# Substitutions in a nanobody against shikimate kinase

The target is shikimate kinase from Rhodocytophaga: MRIYLVGMPGSGKSTMGKALARLLQYTFIDLDDRIISQEGMSIAQIFEQKGENYFREAEKQALQATFEEQNILVATGGGTPCFFDNMEQINAQGTSIFLNIPLKQIAGRLSPEKNKKIIRPLFDGKSEEQIKESLQLMWEKRFPFYKQAHLHITSPQTKPEKVMEMLLKTNY

The starting binder is a nanobody: QVQLVESGGGLVQPGGRLRLSCAASGFTSYIDQMQWYRQSPGTERELVAAIFSFDGGTDYGDSVKGRFTISRDNAKTTVYLEMNSLKPEDTATYYCSAIAGAGFYWGRGTQVTVSS

Modelled complex:
């Protein structure tokens, strides 16, 4: 079986993905790490040296390469489902899980205080709401792709064991 | 070591124009979105403009629509804010920010003052 995690940045794709892969005894794949390994440079370097179109083609090729593998769990980049026919191919070749965590929870996870960023006192405790505003803009563009996933997880407290149970009931 | 560094702020007369720049460095993750916020003394920080890596699209706050333009260079590490037809109400500290990987990042800000 091939399992693909989709969702916003900060939705926990890597953390959930590693835990779920361990429970299933599947190989965990971070798609961005595969692209980095194949290109021999960081994502930021790829954009700087080769441009966005090149990165999106490399991302598509890395995704397509996973369709030849079995018993894998893939954490996709936040934008992966939104380019080309990638979301359609994910749904045709595997089982997709949308980590649909509330935006306020994601804003808390992305907060500079929780990312070990030091914010000067000028930000009188309002950074999470401002982060949520920016996340809302991204959400509106990406949700039409994420919502196509086979399974949707909406609670931030959902444990990997519960997700595995849902997978086995719907697919075997 | 992630940094967002704004520049291009200054003093300008009403009706004038400025170009702000934000240089991003130290990122190893894909930058999903970059934006400009502004804050005047005694007010809450407000979203001014955003640019999305997804489709290159942009979004603007109502008070600046038609006067301000957000853009990025081909290297995708520098974001600009072209500010035209500036008004005294545009006086604020302008902050660059980015959403990348599992983080939300802020710059230190650049002052724009619109005054006779």
């Amino acid at each position: 079986m091939r399992i693909y995690l989709v969702g916003m940045p900060g939705s926990g794709k890597s953390t959930m993905g590693k835990a779920l892969a361990r429970l299933l005894q599947y190989t965990f794949i971070d798609l961005d790490d595969r692209i980095i390994s194949q290109e021999g440079m960081s994502i930021a370097q790829i954009f700087e040296q080769k441009g966005e179109n090149y990165f999106r083609e490399a991302e598509k090729q890395a995704l397509q390469a996973t369709f030849e593998e079995q018993n894998i769990l893939v954490a996709t980049g936040g934008g992966t489902p939104c380019f080309f026919d990638n979301m359609e191919q994910i749904n045709a070749q595997g089982t997709s899980i949308f980590l649909n965590i509330p935006l306020k929870q994601i804003a808390g996870r992305l907060s500079p205080e929780k990312n070990k960023k030091i914010i000067r006192p000028l930000f009188d405790g309002k950074s999470e709401e401002q982060i949520k505003e920016s996340l809302q803009l991204m959400w509106e563009k990406r949700f039409p792709f994420y919502k196509q996933a086979h399974l949707h997880i909406t609670s931030p407290q959902t444990k990997p064991e519960k997700v595995m149970e849902m997978l086995l009931k719907t697919n075997y | 070591q992630v940094q967002l560094v704004e520049s291009g702020g200054g003093l300008v007369q009403p009706g004038g124009r400025l170009r702000l720049s934000c240089a991003a460095s130290g990122f190893t993750s894909y930058i999903d979105q970059m934006q400009w916020y502004r804050q005047s003394p005694g007010t809450e920080r407000e979203l001014v403009a955003a640019i999305f890596s997804f489709d290159g699209g942009t979004d603007y706050g109502d008070s600046v629509k038609g006067r301000f333009t957000i853009s990025r260079d081909n290297a995708k590490t520098t974001v600009y804010l072209e500010m035209n037809s500036l008004k005294p109400e545009d006086t604020a500290t302008y902050y660059c920010s980015a959403i990348a990987g599992a983080g939300f990042y802020w710059g230190r800000g650049t002052q724009v003052t619109v005054s006779s």

The site spans helices and loops of the target, including Phe47, Glu52 and Arg56, a loop with Pro9, and the stretch from Gln130 to Arg142. Numbering is sequential along each chain, with no antibody scheme. All structures and binding changes here are computed, not measured. Each round modifies the incumbent, the best design so far.

## Round 1

How does S29R + Y30H + F104R bind compared with the incumbent? More weakly, by prediction, with no reliable pose. In CDR1, Ser29 only grazes the target, but Tyr30 packs against its Ile43, Phe47, Phe55 and Arg56 and hydrogen-bonds to Glu52 and Arg56. CDR3's Phe104 rests on target Leu110, Ile131 and Ser134. More polar replacements may suit neither patch.

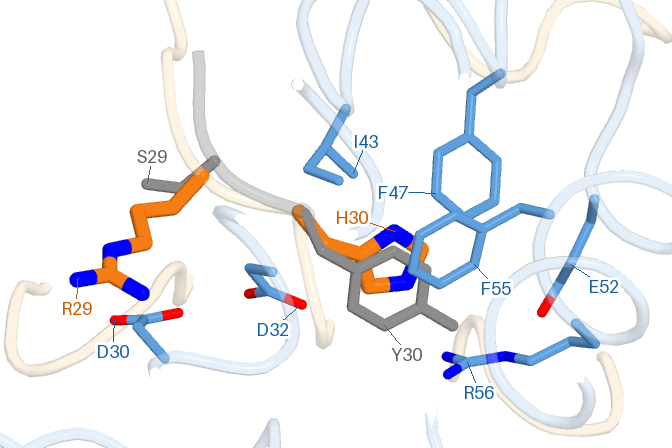
Y30H and S29R overlaid on the earlier pose near target Phe47, Glu52 and Arg56, with old side chains gray, new ones orange and target residues blue. Dashes in these pictures mark polar contacts in a single prediction; the discussion ignores those that don't recur across predictions.

## Round 2

Is T28I + D32Q good or bad for binding? Bad, as modelled, and the placement is uncertain. Binder Thr28 is peripheral, whereas Asp32 forms a salt bridge with target Arg142. Neutral glutamine cannot replace that charge, a plausible cause.

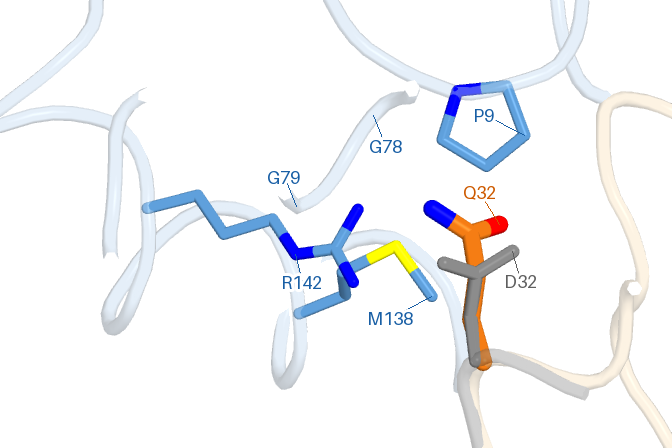
D32Q overlaid on the earlier pose near target Met138 and Arg142.

## Round 3

What does T28K + S53H do to affinity? The prediction leaves it about unchanged. Both binder positions only brush the target, before and after. Elsewhere, binder Thr77 gains target Glu48 while Tyr30 loses target Phe55.

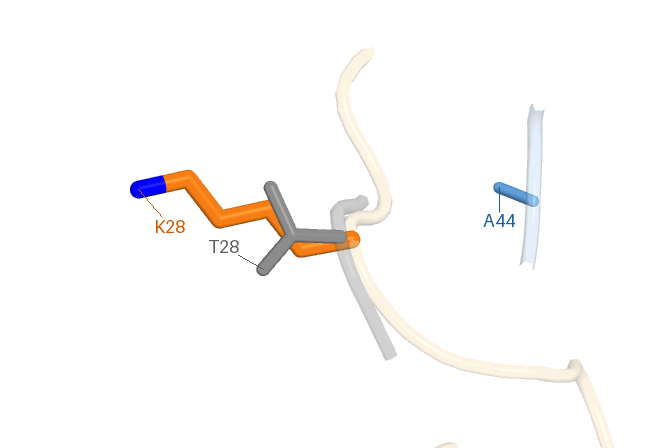
T28K beside target Ala44.

## Round 4

Does Y30F + A102L leave binding better or worse? Worse, computationally, with no settled pose. The binder loses the Tyr30 hydroxyl, a likely partner for target Glu52 and Arg56, and adds bulk at CDR3 position 102. Either could be responsible.

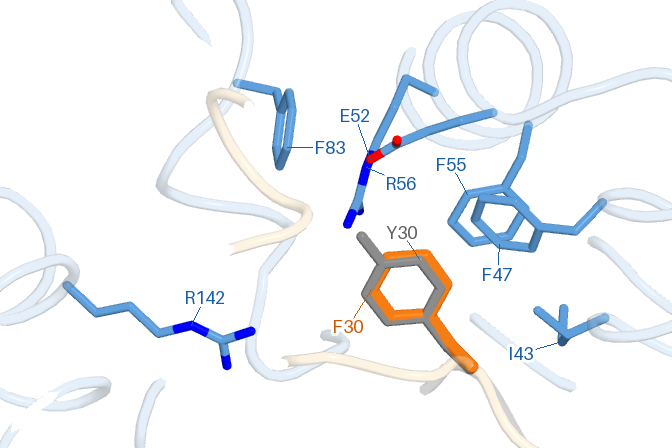
Y30F among target Phe47, Glu52, Phe55 and Arg56.

## Round 5

What is the effect of Q33L + M34T on binding? Negative, in the model, which cannot place the variant reliably. Binder Gln33 packs on target Met138 and hydrogen-bonds to the Ser134 backbone, a bond leucine's side chain cannot make. Binder Met34 has no consistent contact.

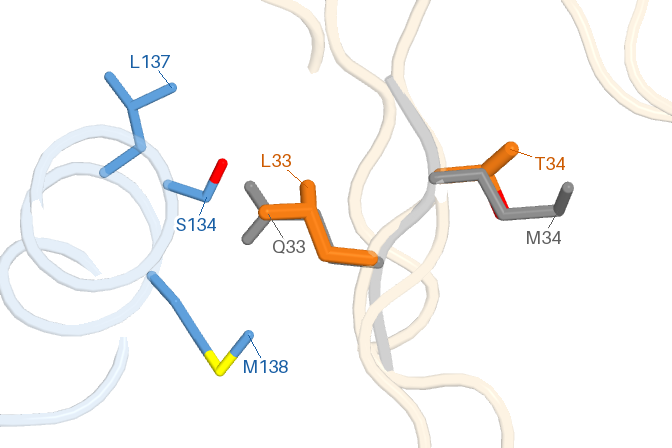
Q33L and M34T near target Ser134, Leu137 and Met138.

## Round 6

What follows for target engagement from Y30R + F104N? Weaker engagement is predicted, without a dependable pose. Both binder aromatics again give way to polar residues, probably poor matches for the target's hydrophobic patches.

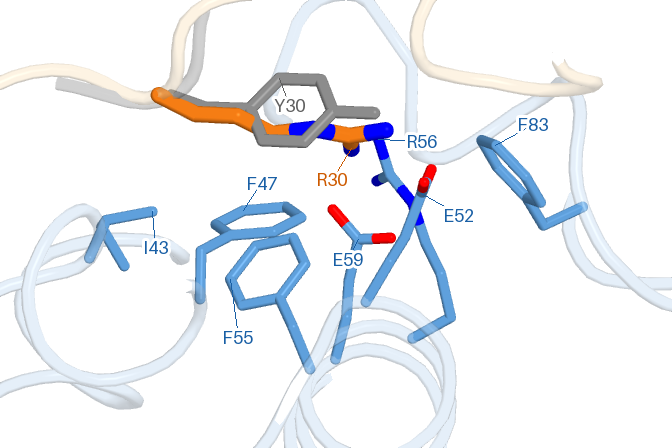
Y30R overlaid on the earlier pose near target Phe47, Glu52 and Arg56.

## Round 7

How does Q33L + M34T + F104L compare with the incumbent? It is expected to bind more weakly, its position unresolved. Leucine keeps binder position 104 hydrophobic, but the accompanying pair already fares poorly, so its own effect is unclear.

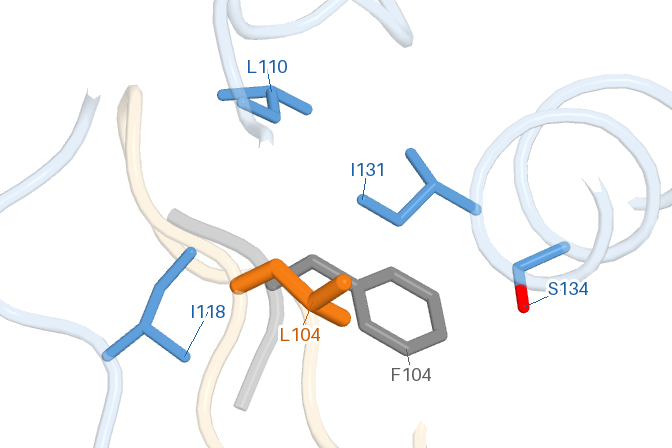
F104L near target Leu110, Ile131 and Ser134.

## Round 8

Is A102I good or bad for binding? Bad, by prediction: this substitution alone leaves no convincing pose. Binder Ala102 lies lightly against target Gly10, Arg109 and Leu110, where there may be too little room for a branched side chain.

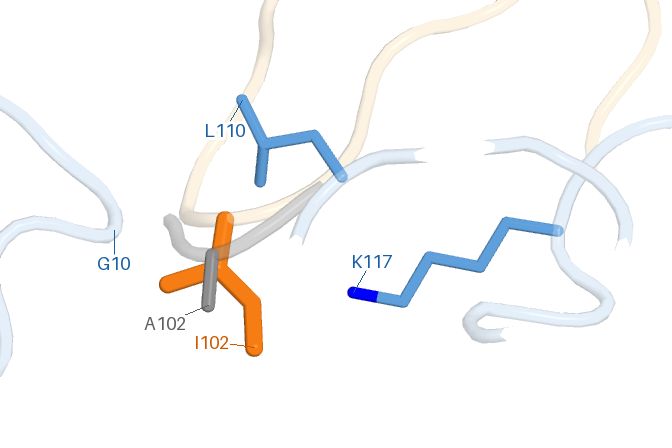
A102I near target Gly10, Leu110 and Lys117.

## Round 9

What does F52Y + F104M do to affinity? It lowers predicted affinity and leaves the pose in doubt. CDR2's Phe52, which packs on target Leu137 and Lys141, acquires a hydroxyl, while binder position 104 loses its ring. Their effects cannot be separated.

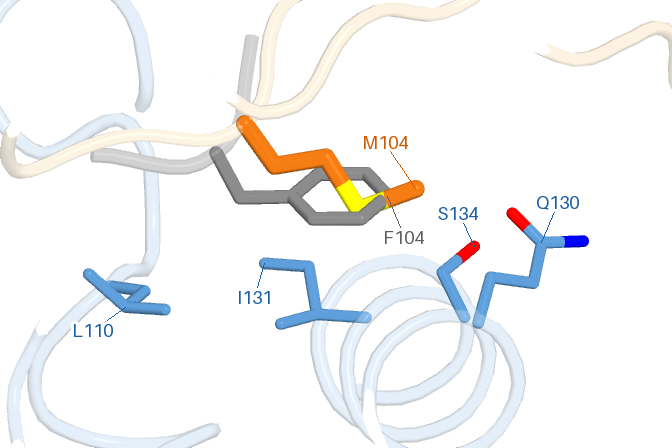
F104M near target Leu110, Ile131 and Ser134.

## Round 10

Does D55P leave binding better or worse? Better, as computed, and it joins the incumbent. CDR2's Asp55 forms a salt bridge with target Lys141, whereas proline packs against that lysine. The bridge is apparently dispensable, and proline may steady the loop.

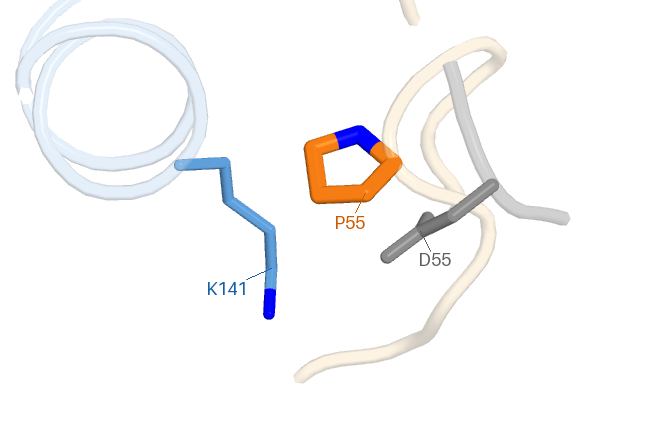
D55P beside target Lys141.

## Round 11

What is the effect of D32E + F52T? Strongly positive in the prediction, so both carry forward. The binder's longer Glu32 keeps the bridge to target Arg142 and packs on Pro9 instead of Met138. Binder Thr52 retains target Leu137 but gives up Met138 and Lys141.

Binder Gln35 and Leu47 now reach target Ser134, and Asp59 reaches target Leu137. Removing the ring may let this face sit closer, though neither substitution is tested alone.

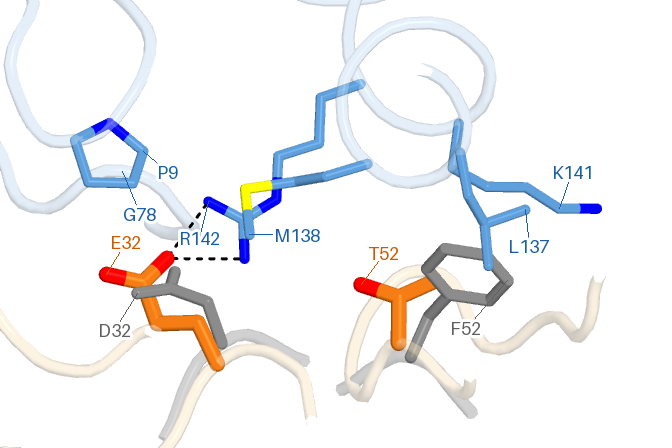
D32E and F52T near target Pro9, Leu137 and Arg142.

## Round 12

What follows for engagement from E32N + G57V + G101H? Much weaker engagement is expected, with no trustworthy pose. The binder loses its charge opposite target Arg142. It also enlarges two glycines, near target Lys141 and Pro9 respectively, which could crowd the interface or strain the loops.

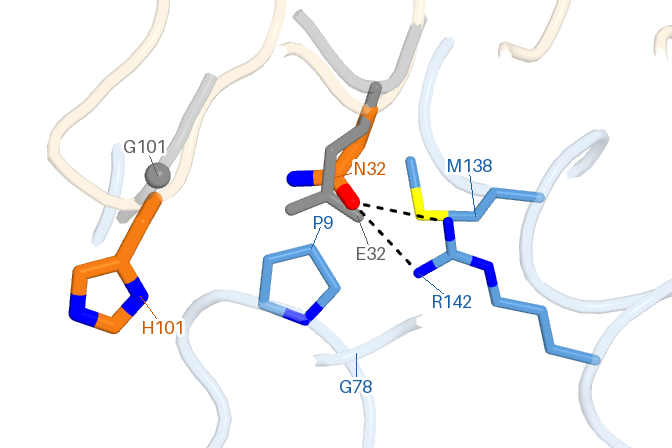
E32N and G101H near target Pro9, Met138 and Arg142.

## Round 13

How does G57E + T58Y bind relative to the incumbent? More weakly, as modelled. In CDR2, Glu57 packs on target Lys141 without a salt bridge, and Tyr58, like threonine, only skims target Leu137. Binder Ala75 and Lys76 gain contacts, but Thr28 loses its backbone bond to target Ala44 and Tyr105 leaves target Lys117, suggesting an unhelpful shift.

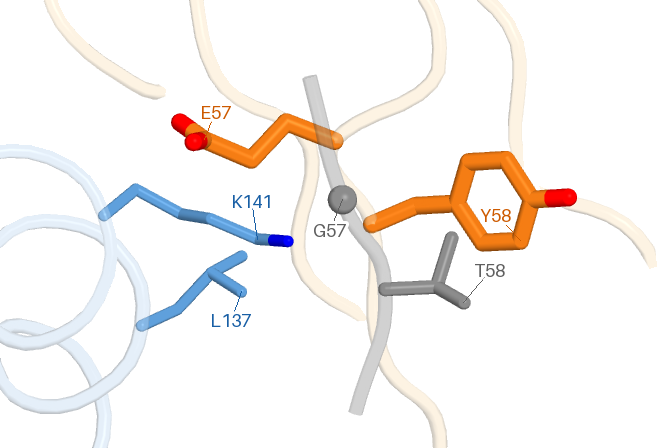
G57E and T58Y near target Leu137 and Lys141.

## Round 14

Is T28I good or bad for binding? Neither, by prediction, so the incumbent stands. Either binder residue bonds backbone to backbone with target Ala44, which may explain the indifference. This points toward D32Q as the trouble in round 2, albeit on an earlier design.

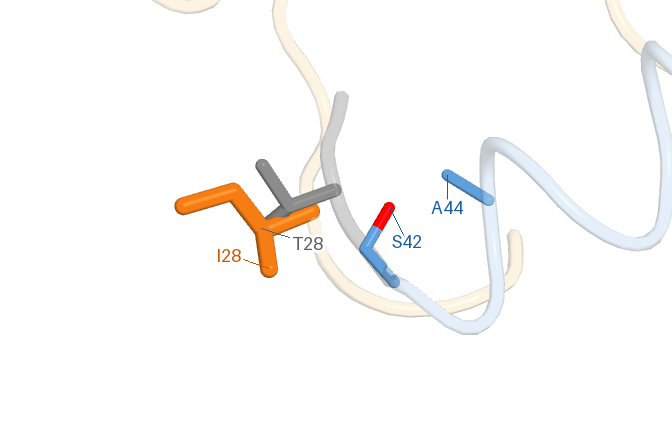
T28I beside target Ser42 and Ala44.

## Round 15

What does T28I + F54G + F104Y do to affinity? It raises computed affinity, and all three are kept. Binder Ile28 preserves the backbone bond. Binder Gly54 gives up packing on target Phe83 and a backbone bond to Arg142. Binder Tyr104 stays on target Ile131 and hydrogen-bonds to Ser134, though the contacts with Leu110 drop away.

Binder Thr52 also moves from target Leu137 to Met138 and Lys141. The new hydroxyl or a freer CDR2 could explain the gain.

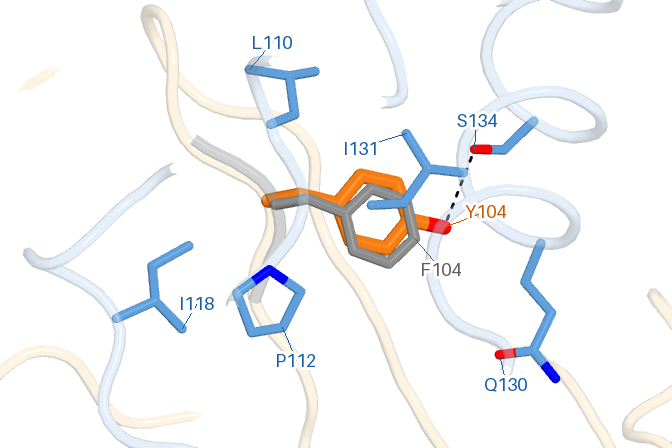
F104Y near target Leu110, Ile131 and Ser134.

## Round 16

Does E32K + T52L leave binding better or worse? Far worse, in the model, with no credible placement. Binder Lys32 puts positive charge where an acid pairs with target Arg142, probably causing repulsion. Binder Leu52 also adds bulk where threonine meets target Met138 and Lys141.

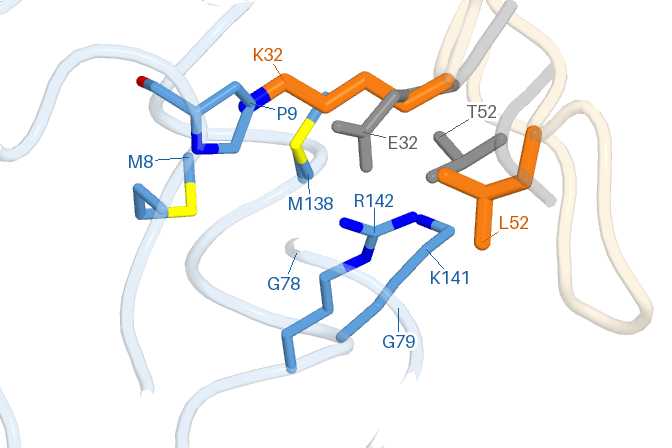
E32K and T52L overlaid on the earlier pose near target Met138, Lys141 and Arg142.

## Round 17

What is the effect of Q33F + M34T? Positive, as predicted, and both are adopted. Binder Phe33 trades glutamine's hydrogen bond for packing across target Ser134, Leu137 and Met138, while Thr34 makes no lasting contact. Binder Gln35 now hydrogen-bonds to target Ser134, Thr58 bonds to target Lys141, and Ile99 meets target Leu135. Bonds to target Ala44, Gln130 and Lys126 are lost.

The ring may cover this helix better than leucine does in round 5, but the surrounding binder has changed too.

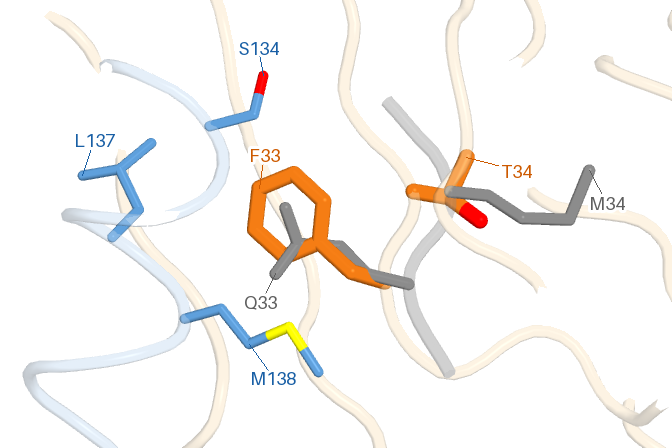
Q33F and M34T near target Ser134, Leu137 and Met138.

## What the target wants

The best design carries T28I + D32E + Q33F + M34T + F52T + F54G + D55P + F104Y: QVQLVESGGGLVQPGGRLRLSCAASGFISYIEFTQWYRQSPGTERELVAAITSGPGGTDYGDSVKGRFTISRDNAKTTVYLEMNSLKPEDTATYYCSAIAGAGYYWGRGTQVTVSS

Its modelled interface is confident, and it is predicted to bind far better than the starting nanobody.

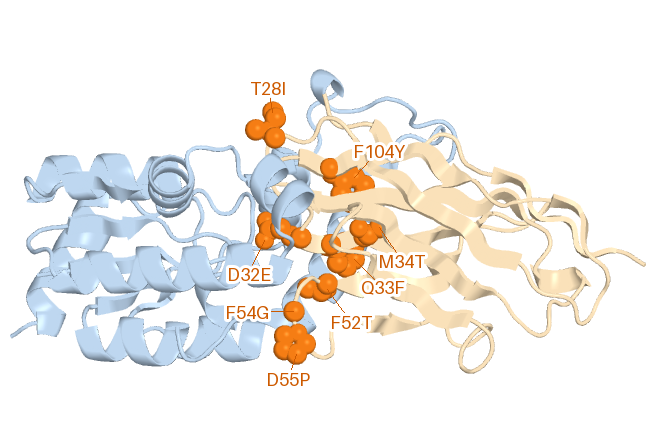
The final complex, with the target pale blue, the binder pale orange and side chains that differ from the start as orange spheres.

The predictions favor three binder anchors. Tyr30 covers the target's Ile43, Phe47 and Phe55 and hydrogen-bonds to Arg56. An acid at 32, glutamate in the best design, pairs with target Arg142. An aromatic at 104 meets target Ile131 and Ser134, and the final tyrosine also regains Leu110.

Along the target helix bearing Leu137, Met138 and Lys141, the favored binder has phenylalanine at 33, a compact threonine at 52 and proline at 55. Binder position 28 is permissive.

The predictions discourage branched bulk at binder position 102. They also disfavor replacing Tyr30, neutralizing or reversing the charge at 32, removing the ring at 104 and enlarging Gly57, though those warnings rest on combined substitutions.